# An antibody Fv against a DUF2170 family protein, one change at a time

The target is a DUF2170 family protein from Pseudomonadota: MQSLLDQLRGLDALAGAAMGGLPVQLQPIPGSTPVVQVSIEGRDELPIFITSSDMQIICICYLWTEDEVKPERRTELLESLLDLNPSVPLSSFGRVDGRYVLTGALGRNARVEDVAREVAVLSDNAIDALDALSEFLN

Our starting binder is an antibody Fv: VH: QVQLVQSGAEVKKPGASVKVSCKAFGYRSTVYIIHWVRQAPGQGLEWVGWILPLFGSTNYAQKFQGRVTMTRDTSISTAYMELSRLRSDDTAVYYCARLRVAINALDIWGQGTMVTVSS VL: DIQMTQSPSSVSASVGDRVTIACRASESGSNLLNWYQQRPGKAPQLLIYAAKRLQSGVPSRFSGSGSGTDFTLTINSLQPEDFATYYCQQSRDTSFTFGGGTKLEIK

The predicted pose of the binder on its target:
């Protein structure tokens, strides 16, 4: 946890600047794996979670759950996500434990400036995804 | 309406346990941290701890370590706080409240649940 | 541990008065100090966040100031609905600490 927090020092200011000056706050989340929640004013329903492994820093934004998907449109949604993935900058759609996500990965020793850019782009991509794909949700 | 609705009042004997529920309405609750705060009669606010429903991650005030357990059921947008080995000085109104991390403040509060511990 | 000291513990005032409530932290924490209002028999409500930002729907007669360890809440032209208890709150290492409260009573 402390190693990740040290690496992310200044992320709030850098990510905020990258998003036109939006206030950003970091919240450590206790657990067996270090997780830092990144929350952006005005985007409280789309927090970004940052975690690390031996190989990488992973940024994750949770979009919706399986229960929120129109069952009759699910196959169309999945195909749309696959088709969009090559075009989404710095982020990819996926699923984790029944939750649809956008993720981005960086090398384990990424500079905080690179993480800030990833956070800003991921946050914008999440907003765009909810807007563009809302027709598939209940 | 965005709101938090808590379970009803409880009367318990010393040594028992109580489990208070907090159901969220009108917003995407899974990603918001829920704090628990209590208030003994005529006293101030006392922080108990918090839970992030998404992961089930918790942080408890040291005073309550070993006696409090916070859980959730995301399928029904509900958080729980269980306090065990109750004592008379646990008599209080227990509040749940939503944290907006971006402003680091508790912006929506439940109505409170009175827990009375008496022999 | 941050300890939060509010002063005064209670104050009597009349409608139309100006009231100032102080909150002092035992050490410098975040400058994200919050103020809550609790009317008798009701849950607390967020009044001010980040020391000086008014929550949506809060009248402009409320203001907050301060930084570091010393913070104040000011109520200009006190109204009948302002008779309540006021709490400051700050966090450290994600743990929350509330001040002891200031009860504002009608004179």
């Amino acid at each position: 946890m402390q190693s990740l927090l040290d690496q992310l020092r200044g992320l709030d200011a850098l990510a905020g600047a990258a998003m036109g000056g939006l206030p950003v706050q970091l919240q450590p989340i206790p657990g067996s794996t270090p997780v830092v929640q990144v929350s952006i004013e005005g985007r409280d329903e789309l927090p970004i979670f940052i975690t690390s492994s031996d190989m990488q820093i992973i940024c994750i934004c949770y979009l919706w759950t399986e229960d929120e998907v129109k069952p009759e449109r699910r196959t169309e949604l999945l195909e749309s996500l696959l088709d969009l993935n090559p075009s989404v900058p710095l982020s990819s759609f996926g699923r984790v434990d029944g939750r649809y996500v956008l993720t981005g990965a960086l090398g384990r020793n990424a500079r905080v400036e690179d993480v800030a850019r990833e956070v800003a782009v991921l946050s914008d991509n999440a907003i765009d995804a909810l807007d563009a794909l809302s027709e598939f949700l209940n | 309406q965005v709101q938090l609705v808590q379970s009803g009042a409880e009367v318990k004997k010393p040594g028992a346990s109580v489990k208070v529920s907090c159901k969220a309405f009108g917003y995407r609750s899974t990603v918001y941290i829920i704090h628990w705060v209590r208030q003994a009669p005529g006293q101030g606010l006392e922080w108990v701890g918090w839970i992030l429903p998404l992961f089930g991650s918790t942080n408890y005030a040291q005073k309550f370590q070993g006696r409090v357990t916070m859980t959730r059921d995301t399928s029904i947008s509900t958080a729980y706080m269980e306090l065990s080995r109750l004592r008379s000085d646990d008599t209080a109104v227990y509040y749940c409240a939503r944290l907006r991390v971006a402003i680091n403040a508790l912006d929506i509060w439940g109505q409170g649940t009175m827990v009375t511990v008496s022999s | 541990d941050i300890q939060m000291t509010q002063s005064p513990s209670s104050v009597s005032a009349s409608v139309g008065d100006r009231v100032t409530i102080a909150c002092r932290a035992s050490e410098s924490g975040s400058n994200l100090l919050n103020w809550y209002q609790q009317r008798p028999g009701k849950a607390p409500q967020l009044l001010i966040y980040a020391a000086k930002r008014l929550q949506s729907g809060v009248p402009s007669r409320f203001s907050g100031s301060g930084s570091g360890t010393d913070f104040t809440l000011t109520i200009n032209s006190l109204q009948p609905e302002d008779f309540a208890t006021y709490y400051c709150q700050q966090s450290r290492d994600t743990s929350f600490t509330f001040g002891g409260g200031t009860k504002l009573e009608i004179k």

The site spans several target strands and their neighboring loops. In the starting model, heavy CDR2 covers a hydrophobic patch formed by target Ile29, Pro30, Phe49 and Tyr62. Heavy CDR1 and CDR3 meet an acidic loop carrying target Asp44 and Glu45, while heavy CDR3 also reaches a polar strand surface around target Gln27 and Ser39.

Every structure and outcome here is a computed prediction, and none comes from an experiment. Binder residues are labeled heavy or light, and numbering runs sequentially along each chain rather than following an antibody scheme.

## 1. Light L32Q

Relative to the starting design, light L32Q is predicted to strengthen the association with the target. The leucine, in light CDR1, only grazes target Gln25, whereas the glutamine hydrogen-bonds to it. An amide can both donate and accept hydrogen bonds, which probably makes it the more suitable neighbor for another amide. We carry this change forward.

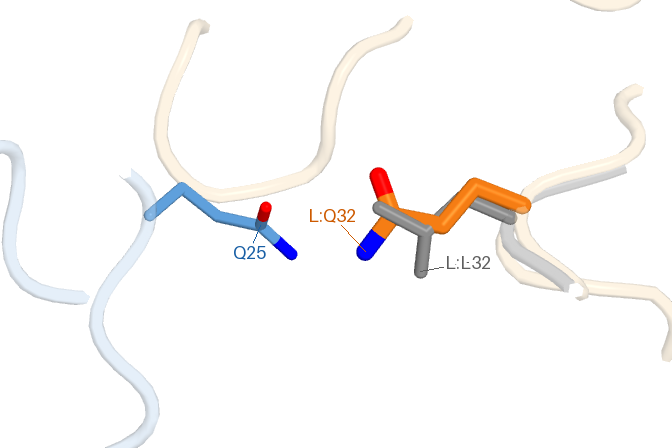
Light L32Q beside target Gln25, with the old side chain in gray, the new one in orange and the target in blue. In every panel, a dashed line is a polar contact in that particular model; the discussion ignores those that don't recur across predictions.

## 2. Heavy V101G

Variant heavy V101G behaves in the model as an improved binder. The valine in heavy CDR3 rests against target Gln27 and Ser39; the glycine instead hydrogen-bonds to Gln27 through its backbone. Heavy Arg100 also settles against target Asp44, although heavy Ile33 and Ser57 lose their contacts. Removing the side chain plausibly lets the main chain approach this polar surface. This design becomes the running best.

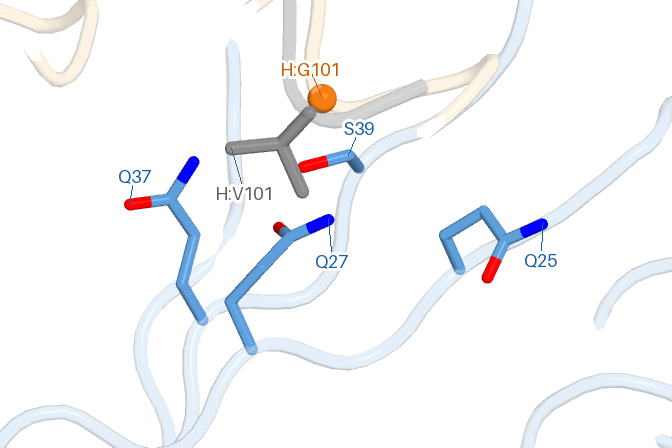
Heavy V101G with target Gln25, Gln27, Gln37 and Ser39.

## 3. Heavy R28W

Modeling suggests that, with heavy R28W, the binder loses a great deal of affinity. The arginine in heavy CDR1 lies along target Glu45 and hydrogen-bonds to the backbone of target Glu45, Tyr62 and Leu63. With tryptophan, the binder adopts a different pose, and the ring lands on target Ala18, Arg117 and Val121. An indole cannot reproduce arginine's spread of hydrogen-bond donors, so the original pose may have lost an anchor. We keep the arginine.

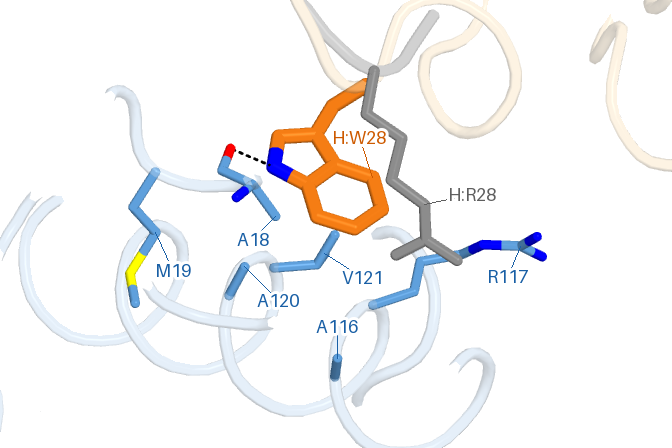
Heavy R28W near target Ala18, Arg117 and Val121, with the old binder laid onto the new pose.

## 4. Heavy L99T

The heavy L99T variant is predicted to engage the target far less strongly than the running best does. The leucine in heavy CDR3 leans on target Gln27, while the shorter threonine finds no lasting contact. Backbone hydrogen bonds from heavy Gly101 to target Gln27 and from heavy Arg28 to target Glu45 also disappear, and new bonds from heavy Ser57 and Ala102 do not make up the difference. The leucine, which may help position its loop, stays.

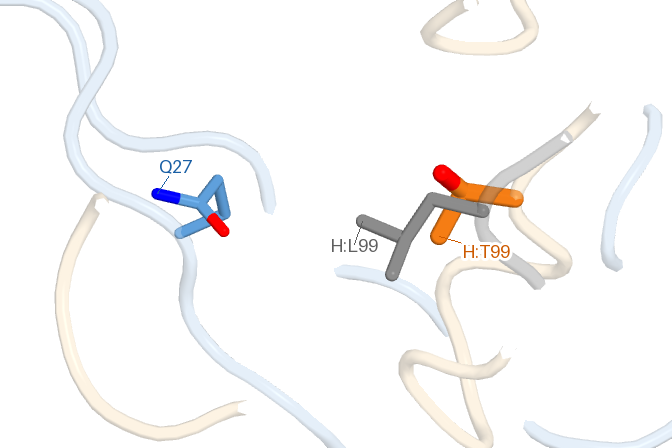
Heavy L99T with target Gln27.

## 5. Heavy L54F

Set against the running best, heavy L54F comes out far worse in the prediction. Both side chains, in heavy CDR2, touch target Phe49, Tyr62 and Arg99, so we look to their surroundings. Heavy Phe55 loses target Tyr62, heavy Arg28 loses hydrogen bonds to the backbone of target Glu45 and Tyr62, and heavy Arg72 ends up near the like charge of target Arg99. The larger ring seems to displace its neighbors, and we leave it behind.

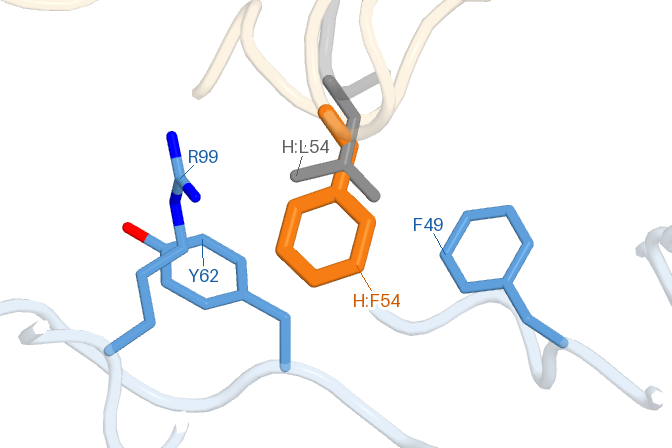
Heavy L54F among target Phe49, Tyr62 and Arg99.

## 6. Heavy T30S

The computed outcome of heavy T30S is no real change in binding. The threonine in heavy CDR1 just brushes target Arg99, and serine has no consistent partner. Heavy Arg28 loses its bond to the backbone of target Tyr62 at no evident cost. The threonine's methyl group appears to matter little, and the running best stands.

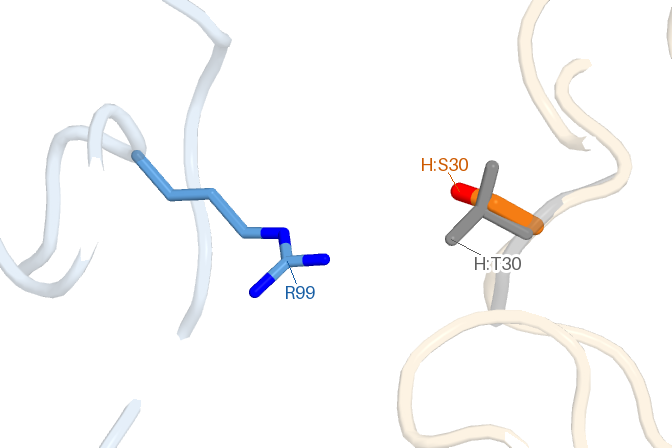
Heavy T30S with target Arg99.

## 7. Heavy R28L

Relative to the running best, heavy R28L greatly weakens the predicted association. Leucine's side chain has no donors to replace the arginine's hydrogen bonds to the target backbone. The binder takes a different pose, with the leucine against target Arg117. Since this smaller residue fares badly too, the likely problem is the missing arginine chemistry more than tryptophan's bulk. We drop the change.

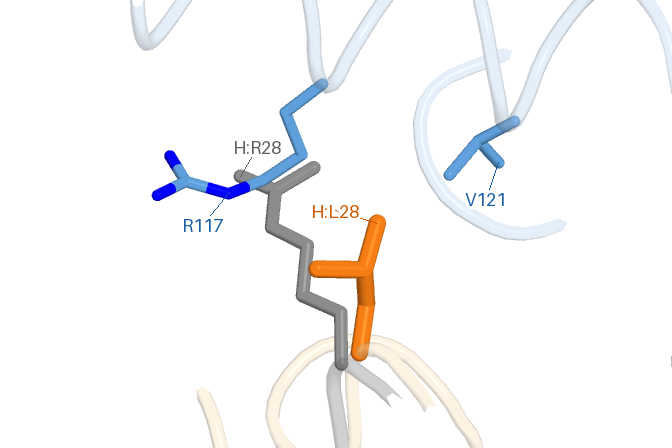
Heavy R28L near target Arg117 and Val121, with the old binder laid onto the new pose.

## 8. Heavy L54V

Variant heavy L54V is modeled as a compromised binder. Valine keeps the leucine's contacts with target Phe49 and Tyr62 but no longer reaches target Arg99. Heavy Thr74 gains a hydrogen bond to that arginine and heavy Val31 meets target Phe49, yet the design still falls behind. With phenylalanine much worse and valine plainly worse, this spot seems to prefer leucine's size and shape, so leucine remains.

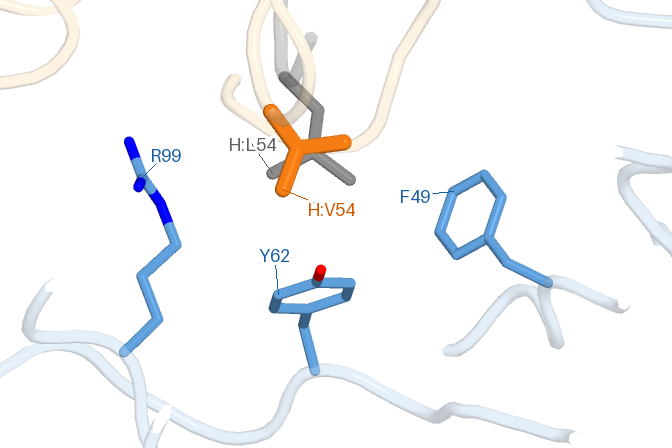
Heavy L54V among target Phe49, Tyr62 and Arg99.

## 9. Heavy F55H

Modeling suggests that heavy F55H costs the binder much of its affinity. The phenylalanine in heavy CDR2 nestles against target Phe49 and Tyr62. With histidine, the binder cannot be placed reliably, so we have no new contacts to interpret. A reasonable inference is that a smaller, more polar ring suits this aromatic patch poorly. We retain phenylalanine.

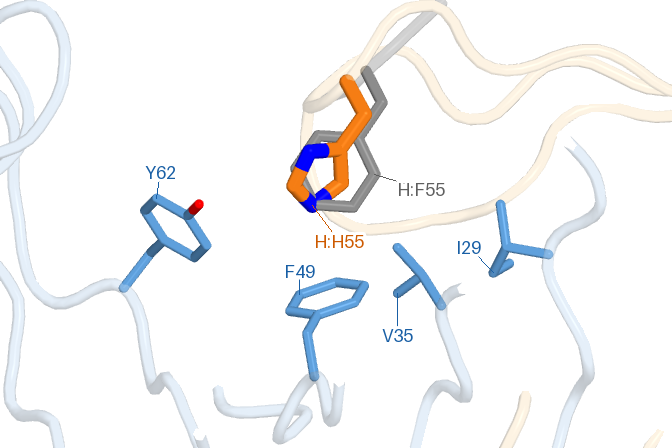
Heavy F55H with target Ile29, Val35, Phe49 and Tyr62.

## 10. Heavy R28E

The heavy R28E variant is expected to engage the target far more weakly than the running best. Glutamate removes the arginine's donors and would put a negative charge beside target Glu45. The pose changes, and the glutamate forms a salt bridge with target Arg117. Notice that an attractive contact in another pose need not replace the original network. The arginine stays.

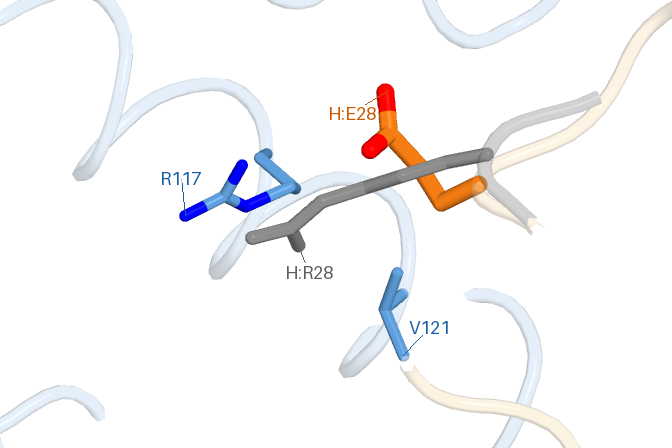
Heavy R28E near target Arg117 and Val121, with the old binder laid onto the new pose.

## 11. Heavy A102S

Set against the running best, heavy A102S comes out better in the prediction. In heavy CDR3, serine preserves the alanine's contacts with target Ser39, Ile40 and Glu41, and adds side-chain and backbone hydrogen bonds to target Asp44. The backbone of heavy Gly101 now bonds to that aspartate too.

Heavy Arg100 sits less snugly on target Asp44, and heavy Arg28 loses its bond to target Tyr62. Even so, a small hydroxyl donor seems well matched to this acidic loop. We carry the change forward.

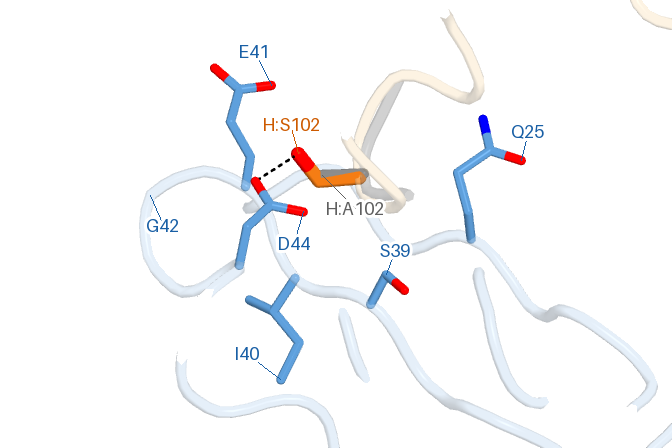
Heavy A102S with target Ser39, Ile40, Glu41 and Asp44.

## 12. Heavy Y27N

The predicted outcome of heavy Y27N is essentially unchanged binding. The tyrosine in heavy CDR1 only skims target Glu45, and asparagine makes no persistent contact. Heavy Arg28 and Tyr32 gain hydrogen bonds to the backbone of target Tyr62 and Glu45, respectively, without a clear benefit. The ring appears dispensable, but the running best stays as it is.

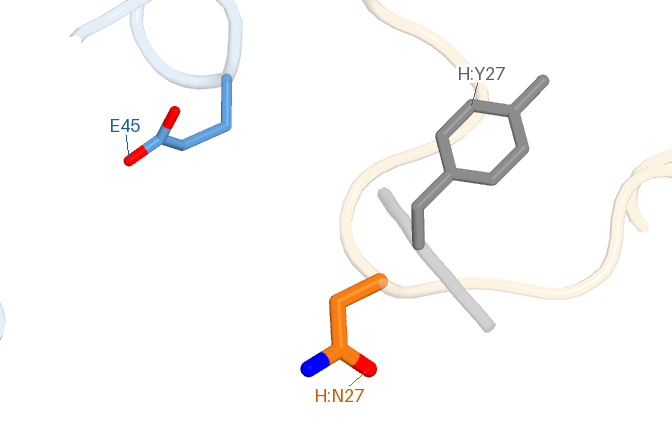
Heavy Y27N with target Glu45.

## 13. Light T94S

Relative to the running best, light T94S leaves the modeled association about the same. The threonine in light CDR3 sits against target Gln27, whereas serine has only a glancing contact with target Pro28. That suggests the threonine's contact contributes little. We do not adopt the change.

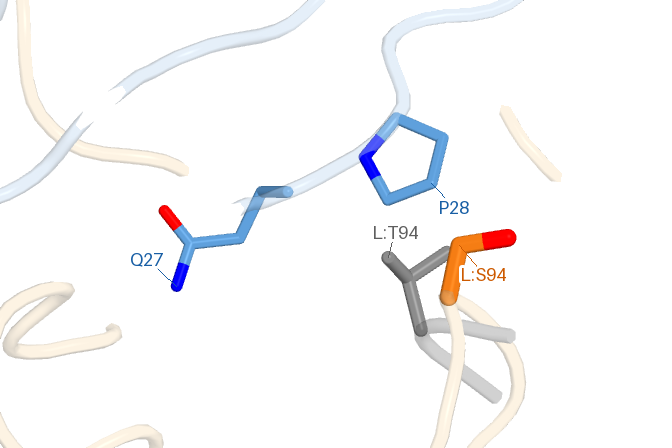
Light T94S with target Gln27 and Pro28.

## 14. Heavy I103N

Variant heavy I103N is predicted to bind about as well as the running best. The isoleucine in heavy CDR3 hardly reaches target Gln25, and asparagine holds no regular contact. Elsewhere, light Arg53 gains a salt bridge to target Glu41, and heavy Tyr32 and Ser57 gain hydrogen bonds. Meanwhile, heavy Arg100 loses its salt bridge to target Asp44, heavy Gly101 its bond to target Gln27, and heavy Trp50 its contact with target Ile29. These shifts may roughly cancel, and we keep isoleucine.

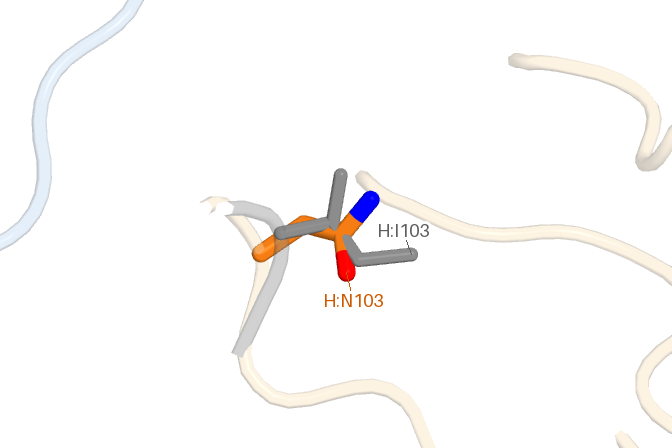
Heavy I103N, with no target residue close enough to be drawn.

## 15. Heavy G101H

Modeling suggests that, with heavy G101H, affinity falls sharply. Glycine bonds through its backbone to target Gln27 and Asp44. Histidine keeps the Asp44 bond, spreads across target Gln25, Leu26, Gln27 and Gln37, and hydrogen-bonds to target Ser39. However, the backbone bond to Gln27 goes, heavy Trp50 loses target Ile29, and heavy Ser102 loses target Ile40. As with valine, a side chain here probably obstructs the loop's close fit. We keep glycine.

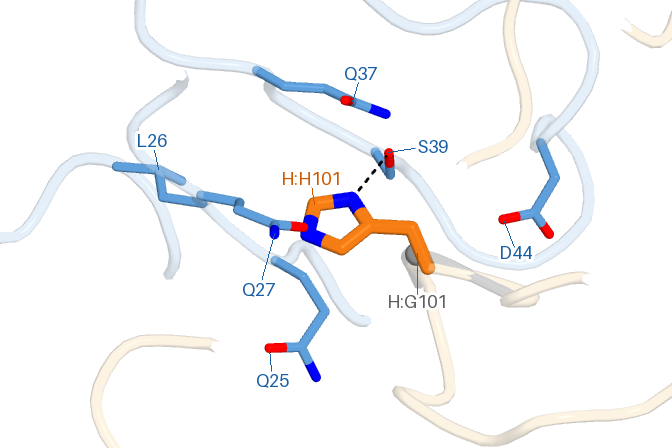
Heavy G101H with target Gln25, Leu26, Gln27, Gln37, Ser39 and Asp44.

## What this target wants from a binder

The best design overall is design 11, light L32Q + heavy V101G + heavy A102S: VH: QVQLVQSGAEVKKPGASVKVSCKAFGYRSTVYIIHWVRQAPGQGLEWVGWILPLFGSTNYAQKFQGRVTMTRDTSISTAYMELSRLRSDDTAVYYCARLRGSINALDIWGQGTMVTVSS VL: DIQMTQSPSSVSASVGDRVTIACRASESGSNQLNWYQQRPGKAPQLLIYAAKRLQSGVPSRFSGSGSGTDFTLTINSLQPEDFATYYCQQSRDTSFTFGGGTKLEIK

It is predicted to bind far better than the start, and its interface is modeled with confidence.

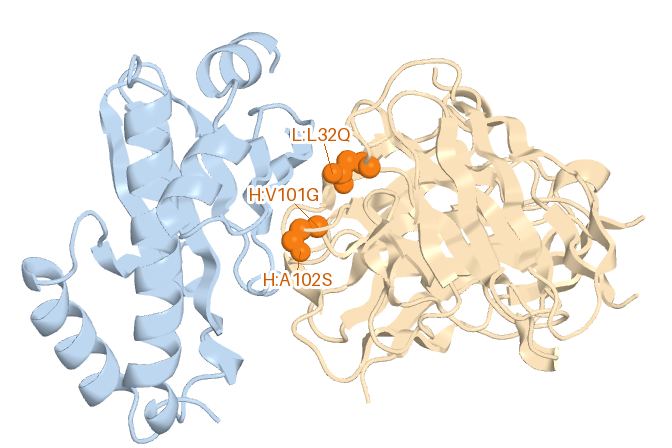
The whole final complex, with the target in pale blue, the binder in pale orange and the side chains that differ from the start as orange spheres.

At the acidic loop, the predictions favor hydrogen-bond donors: heavy Arg28 reaching the backbone of target Glu45 and nearby Leu63, and heavy Ser102 meeting target Asp44. Heavy Arg100 adds a salt bridge there, though no design tests it directly.

On the hydrophobic patch, they favor heavy Leu54 and Phe55 against target Phe49 and Tyr62, alongside the untested heavy Trp50 and Leu52. On the polar strands, they favor heavy Leu99 and the bare backbone of heavy Gly101 at target Gln27, with the amide of light Gln32 facing target Gln25. Heavy positions 27, 30 and 103 and light position 94 tolerate the changes tried.

The predictions argue against hydrophobic or acidic replacements for heavy Arg28, resizing heavy Leu54, putting smaller polar residues in place of heavy Phe55 or Leu99, and adding bulk at heavy Gly101, even when that bulk touches more of the target.